How does a binder grip a surface that is both oily and charged? The site we are looking at, on the UPF0235 protein FJR47_04130 from Sulfurimonas, mixes hydrophobic side chains with acidic ones and exposed backbone. Any polar group that a binder covers gives up water and needs a new partner.

Here is the target: MKARDLECIFYEWDRDVLVLNILGTPAAKRDVIGKVRGNQLKVSVKAQPEGGRATDYMVSFLAKEFGVSASNIEVVYGRESIHKQLRIKAPKKLPKVIEYK

And here is our starting nanobody: QVKLQESGGGLVQPGGSLRLSCASSVPIFRKFRMGWYRQAPGKQRELVAGIRSGGGTAYADSVKGRFTISRDDAKNTVFLQMNSLTTEDTAVYYCNARKLVPFYAEDYWGQGTQVTVSS

This is the structural model for those sequences.
């Protein structure tokens, strides 16, 4: 971990809970965890941006990526916004840009 | 209200050591990235060392191997052990607490403690 990675944080740990800021892109060609932009991790999903459907779809996608059930992901902020904060309980898998503790 | 108070600064000769402390008014280490910044006269404030809520650390290249950040969660205190000091380490050192909030991050700053390295 480099010092510059601590200037623009996009995640932090609350014990075994990962708190994660997301910049969502609905109606994308692919479901993908993208690059960090400022204080947010870009996440693209194929689902259309109607009500909470794209958010529920994204939660299901991220549940698979982080190795948890969808019920272990809480949308703390931005259920109907592209700017989201999630709490992910005890993830079993992590993207490379996220380090344990 | 998060309040941070630095201590441990002072005058030291080149090659010497100092240990800085930053006491927090509340238990914050579960949710905050803690950091030590420094600012020399005429220069921009720079991150020197950081410790994430989970304990992971990072250092500026200029201080790697000489400085160590640590914390005591029971005492709500963050430390910076500074060894092999040079005149280029002379600065005001600030404690910072950074909390991740939706969309951005919130910062809390201490008042700073002066470190002067001179013959």
């Amino acid at each position: 971990m480099k010092a510059r990675d601590l200037e623009c944080i996009f995640y932090e740990w609350d014990r075994d809970v990962l708190v994660l800021n997301i910049l969502g892109t609905p109606a994308a060609k692919r479901d993908v965890i993208g690059k960090v932009r400022g204080n947010q991790l870009k996440v693209s999903v194929k689902a259309q941006p109607e009500g909470g459907r794209a958010t529920d779809y994204m939660v299901s996608f991220l549940a698979k990526e982080f190795g948890v059930s969808a019920s272990n992901i809480e949308v703390v902020y931005g259920r109907e916004s592209i700017h989201k904060q999630l709490r992910i309980k005890a993830p079993k898998k992590l993207p490379k840009v996220i380090e344990y503790k | 209200q998060v309040k941070l108070q630095e201590s441990g600064g002072g005058l030291v000769q080149p090659g010497g050591s100092l240990r800085l402390s930053c006491a927090s008014s509340v238990p914050i280490f579960r949710k905050f990235r803690m950091g030590w910044y420094r600012q020399a006269p005429g220069k921009q404030r720079e991150l020197v060392a950081g410790i994430r809520s989970g304990g992971g650390t990072a250092y500026a290249d200029s201080v790697k191997g000489r400085f160590t950040i640590s914390r005591d969660d029971a005492k709500n205190t963050v430390f910076l052990q500074m060894n092999s000091l040079t005149t280029e380490d002379t600065a005001v050192y600030y404690c910072n607490a950074r909390k991740l909030v939706p969309f951005y991050a919130e910062d809390y700053w201490g008042q700073g403690t002066q470190v002067t390295v001179s013959s």

Numbering runs sequentially along each chain, without any antibody scheme. All structures are computed, and each effect comes from comparing predicted interfaces, with nothing measured.

At the start, the binder's CDR1 and CDR2 loops face the target's opening helix and the strand that follows. Its framework touches that helix too, while CDR3 reaches across neighbouring strands. We compare each mutant with the parent, meaning the best design so far.

## Mutant 1: R52H/V101G

We begin with R52H/V101G. In CDR2, R52 lies against the target's M1, L6 and Y11, hydrogen-bonds to the Y11 backbone and forms a salt bridge with E12. In CDR3, V101 bonds through its backbone to the target's N21.

This mutant is predicted to be far less able to bind. The model cannot place it reliably. Histidine probably lacks arginine's reach and charge, though glycine could also loosen CDR3.

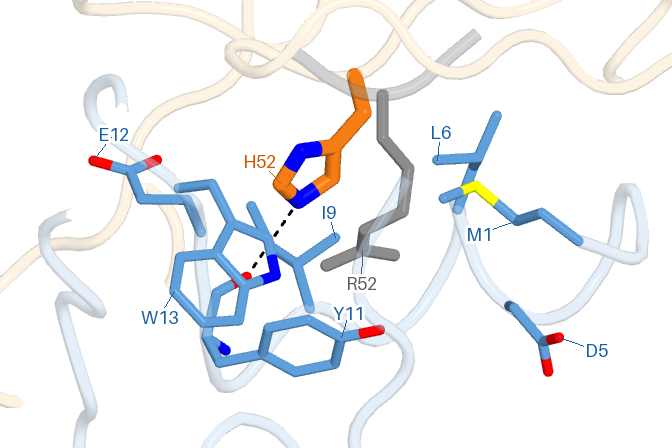
R52H near the target's L6, Y11 and E12, with the old side chain gray, the new one orange and target residues blue. Each close-up shows one of several predicted models, with close polar atoms joined by dashes; the description keeps to bonds found in a majority of the models.

## Mutant 2: G50N/G54Y

G50N/G54Y adds side chains to two CDR2 glycines. G50 grazes the target's L6, and G54 its K101.

Following these mutations, we expect the target to be bound far worse than by the parent. No dependable binding geometry emerges. Crowding or backbone strain is possible, but we cannot say at which position.

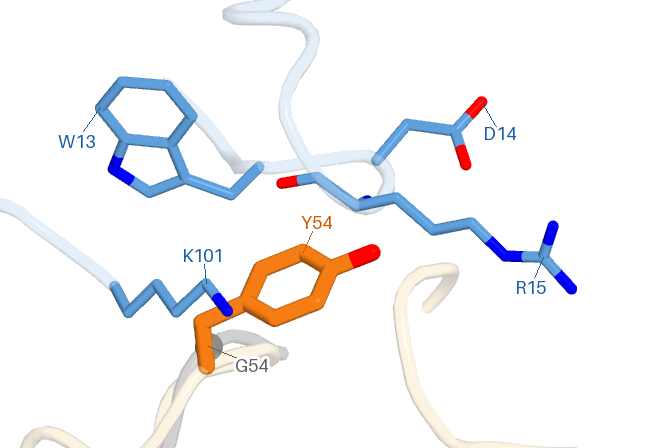
G54Y laid onto the parent's pose, near the target's W13, D14, R15 and K101.

## Mutant 3: R30P/G55L

Next comes R30P/G55L. R30, in CDR1, forms a salt bridge with the target's D14 while sitting near the like-charged R15. G55, in CDR2, just brushes the target's K101.

With this pair included, the binder is predicted to fall far behind the parent, and its position becomes uncertain. Proline cannot keep the salt bridge, and either mutation might reshape its loop.

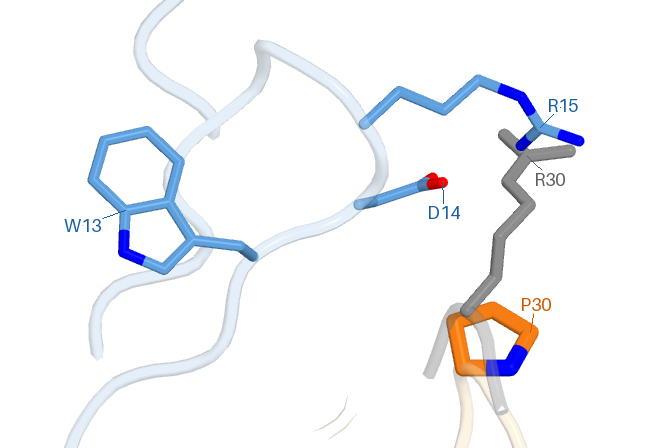
R30P beside the target's W13, D14 and R15.

## Mutant 4: P102L

P102L changes a CDR3 proline that rests against the target's Y77 and Q85.

Applied to the parent, it strongly disfavors predicted binding. There is no trustworthy complex to inspect. Proline restricts the backbone, so perhaps this parent needs that help to hold CDR3 in place.

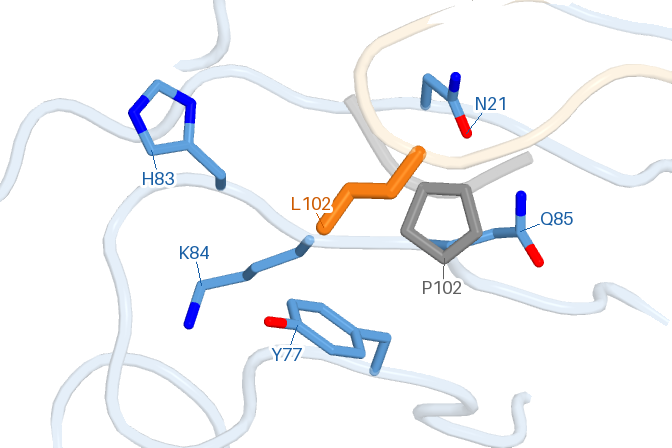
P102L among the target's N21, Y77, H83 and Q85.

## Mutant 5: T57N/L100I

Now consider T57N/L100I. T57, in CDR2, skims the target's M1. The binder's L100, in CDR3, nestles among the target's I9, F10, Y11, V19 and N21.

The mutant is thought to be less able to bind. N57 stays peripheral, while I100 gains the target's E12 but loses F10 and N21. The binder's F103 adds a backbone hydrogen bond to the target's N39, but Y37 and R98 lose interactions with the target's E7. Isoleucine branches closer to the backbone and may fit differently, though T57N could contribute.

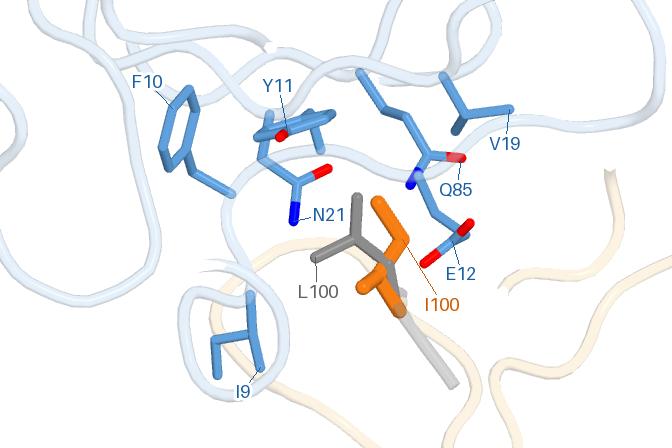
L100I among the target's I9, F10, Y11, V19 and N21.

## Mutant 6: R52F

R52F puts an aromatic ring in place of the arginine that spans the target's L6, Y11 and E12.

After this change, the target should be bound far worse, according to the model, which finds no convincing arrangement. Here R52 is changed alone. Phenylalanine offers hydrophobic surface but neither charge nor side-chain hydrogen bonds, suggesting that this spot needs arginine's polar tip.

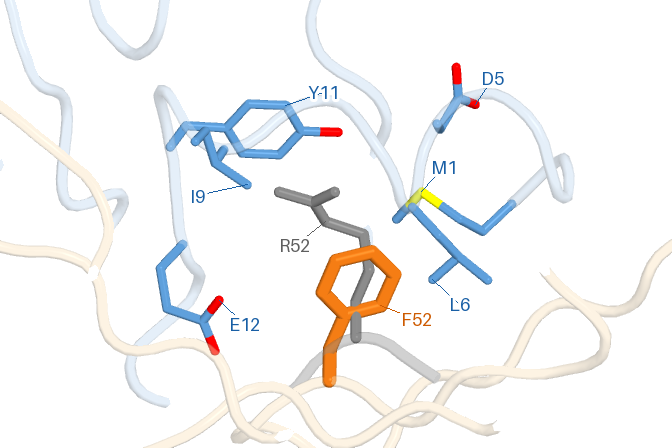
R52F near the target's L6, Y11 and E12.

## Mutant 7: G50M/I51V

G50M/I51V alters adjacent CDR2 residues, both in only glancing contact with the target's L6.

Carrying both, the binder is expected to underperform the parent badly. Its placement is unresolved. Methionine may need more room than glycine leaves, or valine may support the loop less well.

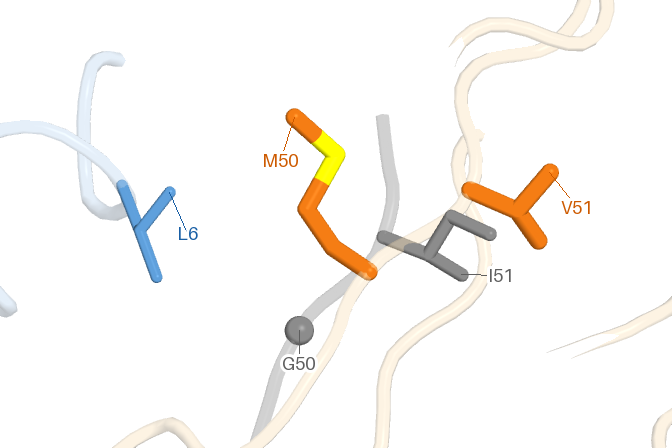
G50M/I51V beside the target's L6.

## Mutant 8: L100F

L100F enlarges the binder leucine cradled by the target's I9, F10, Y11, V19 and N21.

In the model, this heavily disfavors binding, and no reliable complex forms. Taken with the isoleucine mutant, it suggests that this hollow selects for shape as well as hydrophobicity.

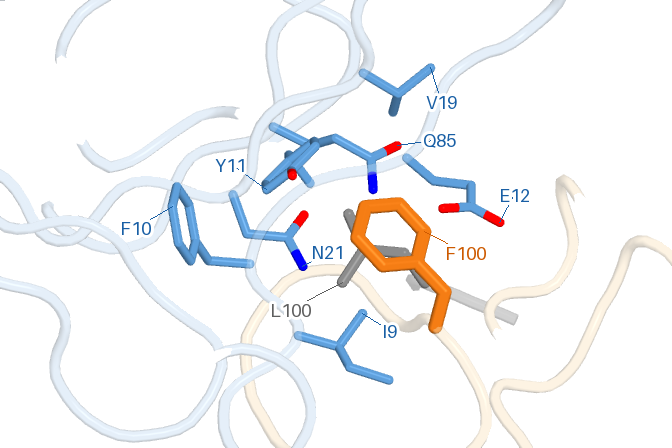
L100F among the target's I9, F10, Y11, V19 and N21.

## Mutant 9: G54R/P102L

G54R/P102L changes both CDR2 and CDR3. G54 only grazes the target's K101, and P102 leans on its Y77 and Q85.

This mutant is predicted to be better able to bind, and it becomes the parent. R54 lies along the target's W13 and K101 and hydrogen-bonds to the target backbone at R15 and Y100. L102 keeps proline's neighbours and adds a backbone hydrogen bond to the target's N21. The binder's K31 also engages the target's W13 and D14.

Remember that P102L alone fared very poorly, so context matters. Perhaps R54 anchors the complex enough for a freer CDR3 to settle, although we never see G54R alone.

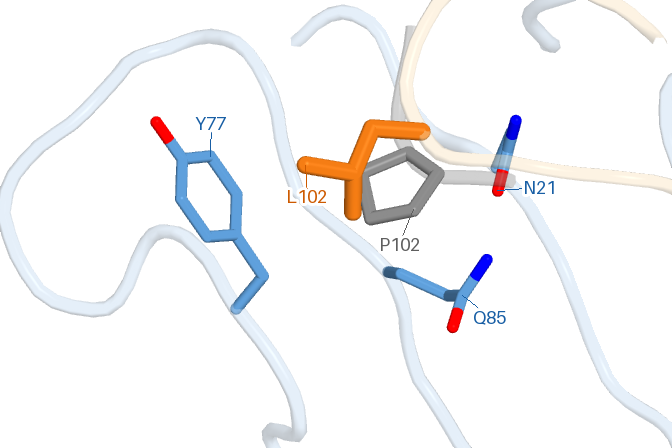
P102L beside the target's N21, Y77 and Q85.

## Mutant 10: G50P/R52W

On this parent we try G50P/R52W. G50 lightly touches the target's L6. R52 contacts the target's L6, Y11 and K101, with its polar links to the Y11 backbone and E12.

The target is expected to be bound far worse than by the parent. Both new residues touch L6, and W52 still reaches the target's K101, but the polar links vanish. The binder's R33, L47 and A58 also lose contacts around the target's helix. Hydrophobic bulk seems a poor substitute for arginine, though proline may share the blame.

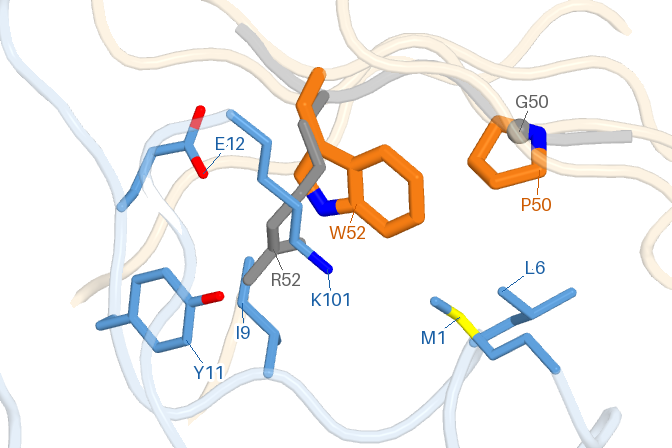
G50P/R52W near the target's L6, Y11, E12 and K101.

## Mutant 11: T57S

T57S removes a methyl group from a CDR2 residue that hardly meets the target's M1.

With serine here, the binder is predicted to trail the parent. The faint M1 contact remains, but R54 loses its backbone partners and its contact with the target's K101. The effect looks indirect: threonine may help hold CDR2 in shape.

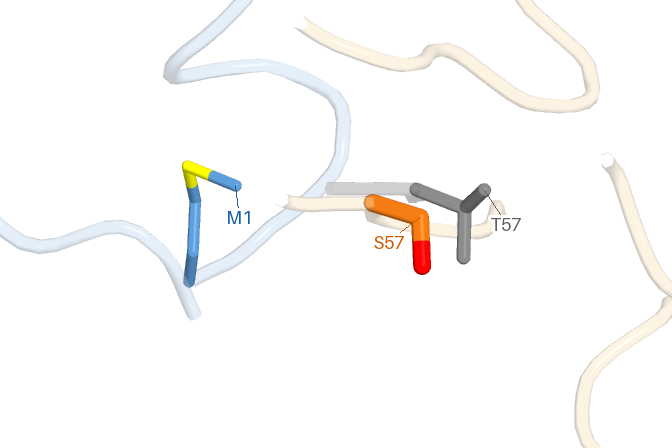
T57S beside the target's M1.

## Mutant 12: R52Q/F103L

In R52Q/F103L, we change the arginine linking the target's Y11 backbone and E12, along with a CDR3 phenylalanine that rests on the target's Y77 and H83.

Together they sharply disfavor computed binding. Q52 touches the target's L6 and hydrogen-bonds to Y11, but has no salt bridge. L103 trades the target's H83 for N21, and CDR1 loses contacts along the target's W13 to R15. A neutral polar group may be insufficient at 52, though F103L clouds that reading.

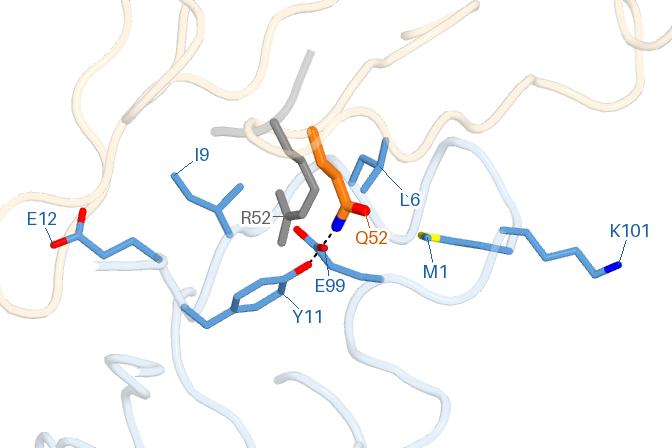
R52Q near the target's L6, Y11 and E12.

## Mutant 13: R33Y

R33Y replaces a CDR1 arginine that lies against the target's L6 and hydrogen-bonds to its backbone.

This mutant is thought to be much less able to bind, and the model gives it no clear position. A rigid ring probably cannot reproduce the way arginine's flexible chain delivers a donor to that carbonyl.

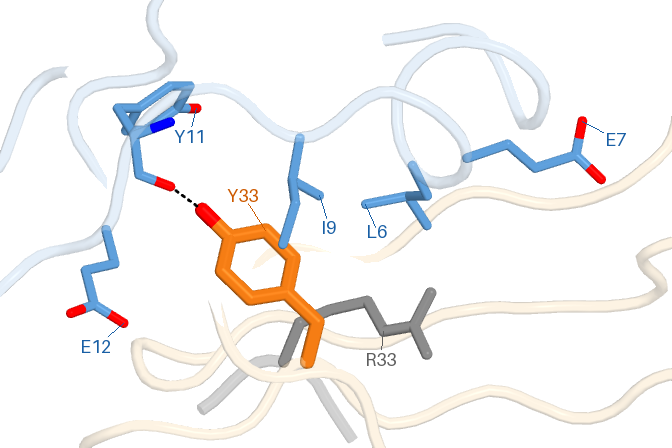
R33Y near the target's L6, E7 and I9.

## Mutant 14: K31I/V101R

Now for K31I/V101R. K31, in CDR1, pairs backbone to backbone with the target's W13, and lies against D14 in a salt bridge. V101 has its backbone hydrogen bond to the target's N21.

Following these mutations, the target is predicted to be bound better, so we carry both forward. The backbone bonds survive, while the salt bridge from position 31 goes. L102 gains the target's H83 and K84, and F103 leaves Y77. CDR3 may sit more favorably, but the contacts do not reveal which mutation helps.

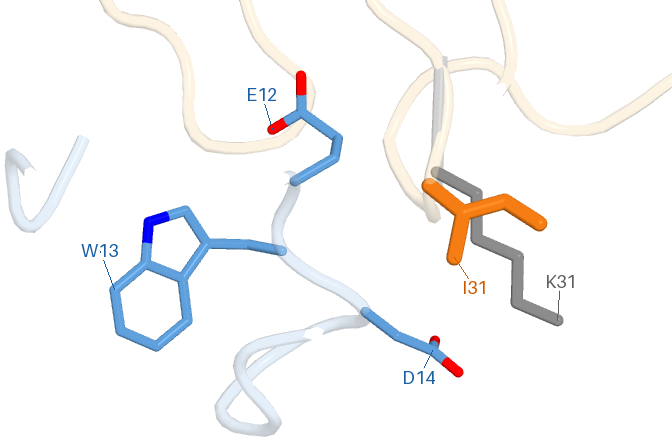
K31I beside the target's E12, W13 and D14.

## Mutant 15: G50S/R54K

G50S/R54K makes two modest substitutions. G50 skims the target's L6. R54 touches the target's W13, Y100 and K101 and bonds to its backbone at R15 and Y100.

With these included, the binder is expected to lag far behind the parent. S50 has no consistent target contact. K54 keeps those side-chain neighbours and gains a salt bridge with the target's D16, but loses the backbone bonds. Arginine's broad hydrogen-bonding head may matter more than charge alone, although every mutant altering G50 has also fared very poorly.

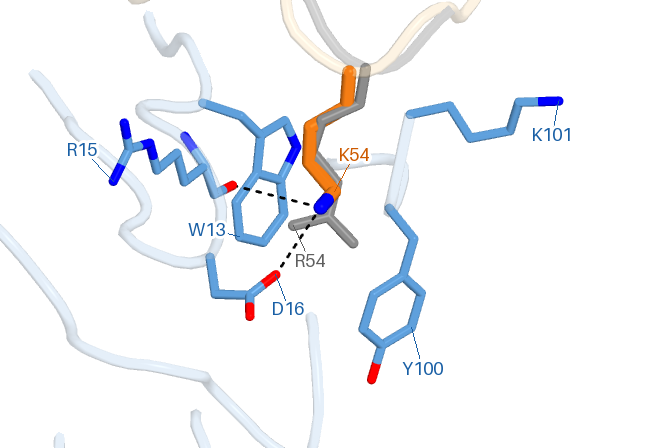
R54K among the target's W13, R15, D16, Y100 and K101.

## Mutant 16: R33H/Y104K

R33H/Y104K changes the arginine bonded to the target's L6 backbone and a CDR3 tyrosine that brushes the target's N39.

Applied to the parent, the pair greatly disfavors predicted binding. H33 touches the target's L6 and I9 without the hydrogen bond, and K104 remains marginal. The binder's Y37 and R98 lose polar links to the target's E7. Histidine is plausibly too short, though the lysine's role is unresolved.

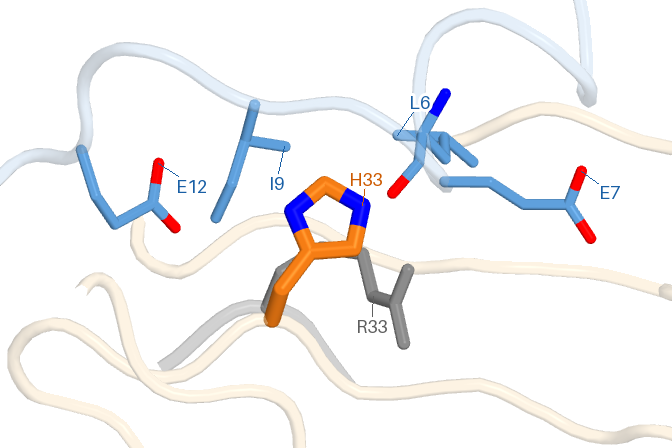
R33H near the target's L6, E7 and I9.

## Mutant 17: R33H/L100H

R33H/L100H places histidine at two binder positions: the arginine against the target's L6, and the leucine among its I9, F10, Y11, V19 and N21.

This mutant is predicted to be far less able to bind. No credible complex appears. It may both lose a backbone bond and push a polar ring into a largely oily hollow, but we cannot separate those costs.

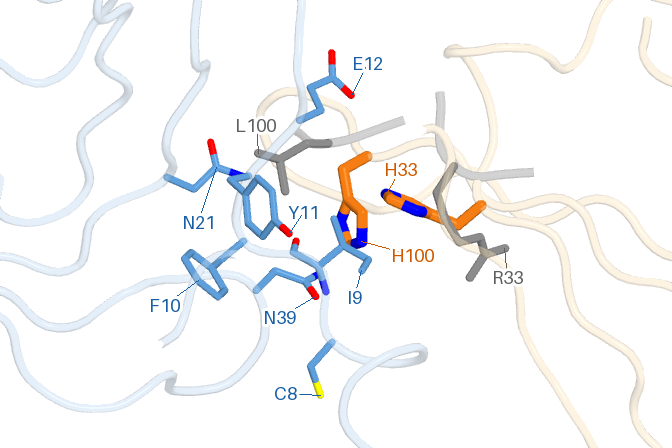
R33H/L100H near the target's I9, F10, Y11 and N21.

## Mutant 18: A105Y

A105Y enlarges a CDR3 alanine that contacts the target's I9.

Following this mutation, we expect the target to be bound far better, and we have a new parent. Y105 spreads over the target's C8, I9 and N39 and hydrogen-bonds to the I9 backbone. The binder's R33 and L47 gain contacts, although others disappear, including R98's salt bridge with the target's E7. Tyrosine probably fills space that alanine left empty while satisfying a backbone group.

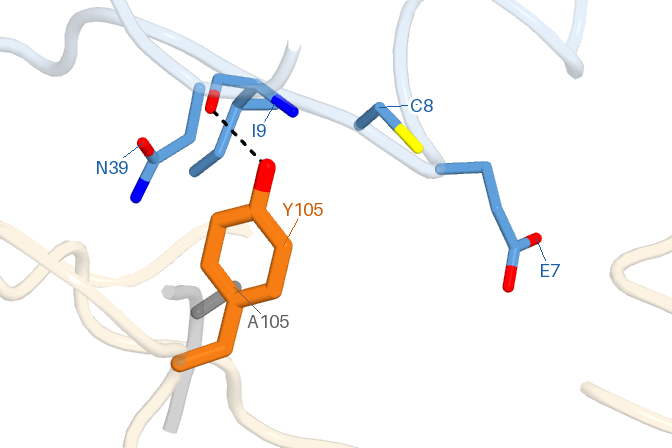
A105Y beside the target's C8, I9 and N39.

## Mutant 19: S53D/Y59F

S53D/Y59F changes two CDR2 residues. S53 hydrogen-bonds to the target's E12 and the W13 backbone, while Y59 grazes its A3.

With both included, the binder is predicted to underperform the parent. D53 keeps the W13 bond but loses E12, which the binder's K99 and L100 now engage. F59 stays peripheral. R30 and I31 lose their links to the target's W13 to R15. Repulsion between aspartate and E12 is a likely cause, though Y59F is not tested alone.

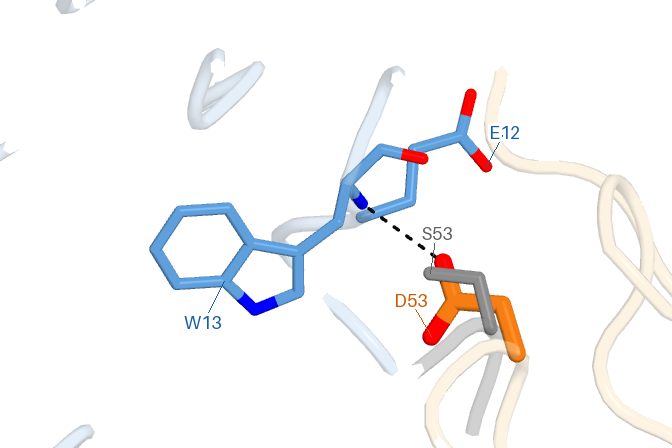
S53D beside the target's E12 and W13.

## What this target wants

The best design carries K31I/G54R/V101R/P102L/A105Y and is predicted to bind far better than the start, with a confidently modelled interface.

Its sequence is: QVKLQESGGGLVQPGGSLRLSCASSVPIFRIFRMGWYRQAPGKQRELVAGIRSRGGTAYADSVKGRFTISRDDAKNTVFLQMNSLTTEDTAVYYCNARKLRLFYYEDYWGQGTQVTVSS

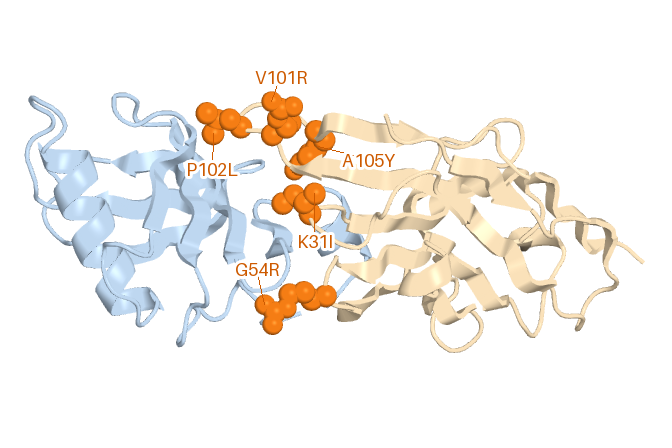
The final complex, with the target pale blue, the binder pale orange and side chains that differ from the start as orange spheres.

The predictions favor long side chains that combine close packing with hydrogen bonds to the target's backbone. On the binder, that means arginine at 33 for the target's L6, at 52 for its Y11 and the charge of E12, and at 54 for its R15 and Y100. Beside them, a small neutral donor at 53 suits the target's E12. R30 holds the target's D14, while framework residues Y37 and L47 meet its helix.

In CDR3, the predictions favor leucine at 100 and tyrosine at 105, both against the target's I9. Binder positions 31, 101 and 102 hydrogen-bond through their backbones; their new side chains helped only in combinations, and leucine at 102 was favored only with R54 present.

They argue against rings at 33, 52 or 100 and, less cleanly, against an acid at 53 or anything larger than glycine at 50. They also favor keeping T57, since even a residue at the edge of the interface may position those that make the bonds.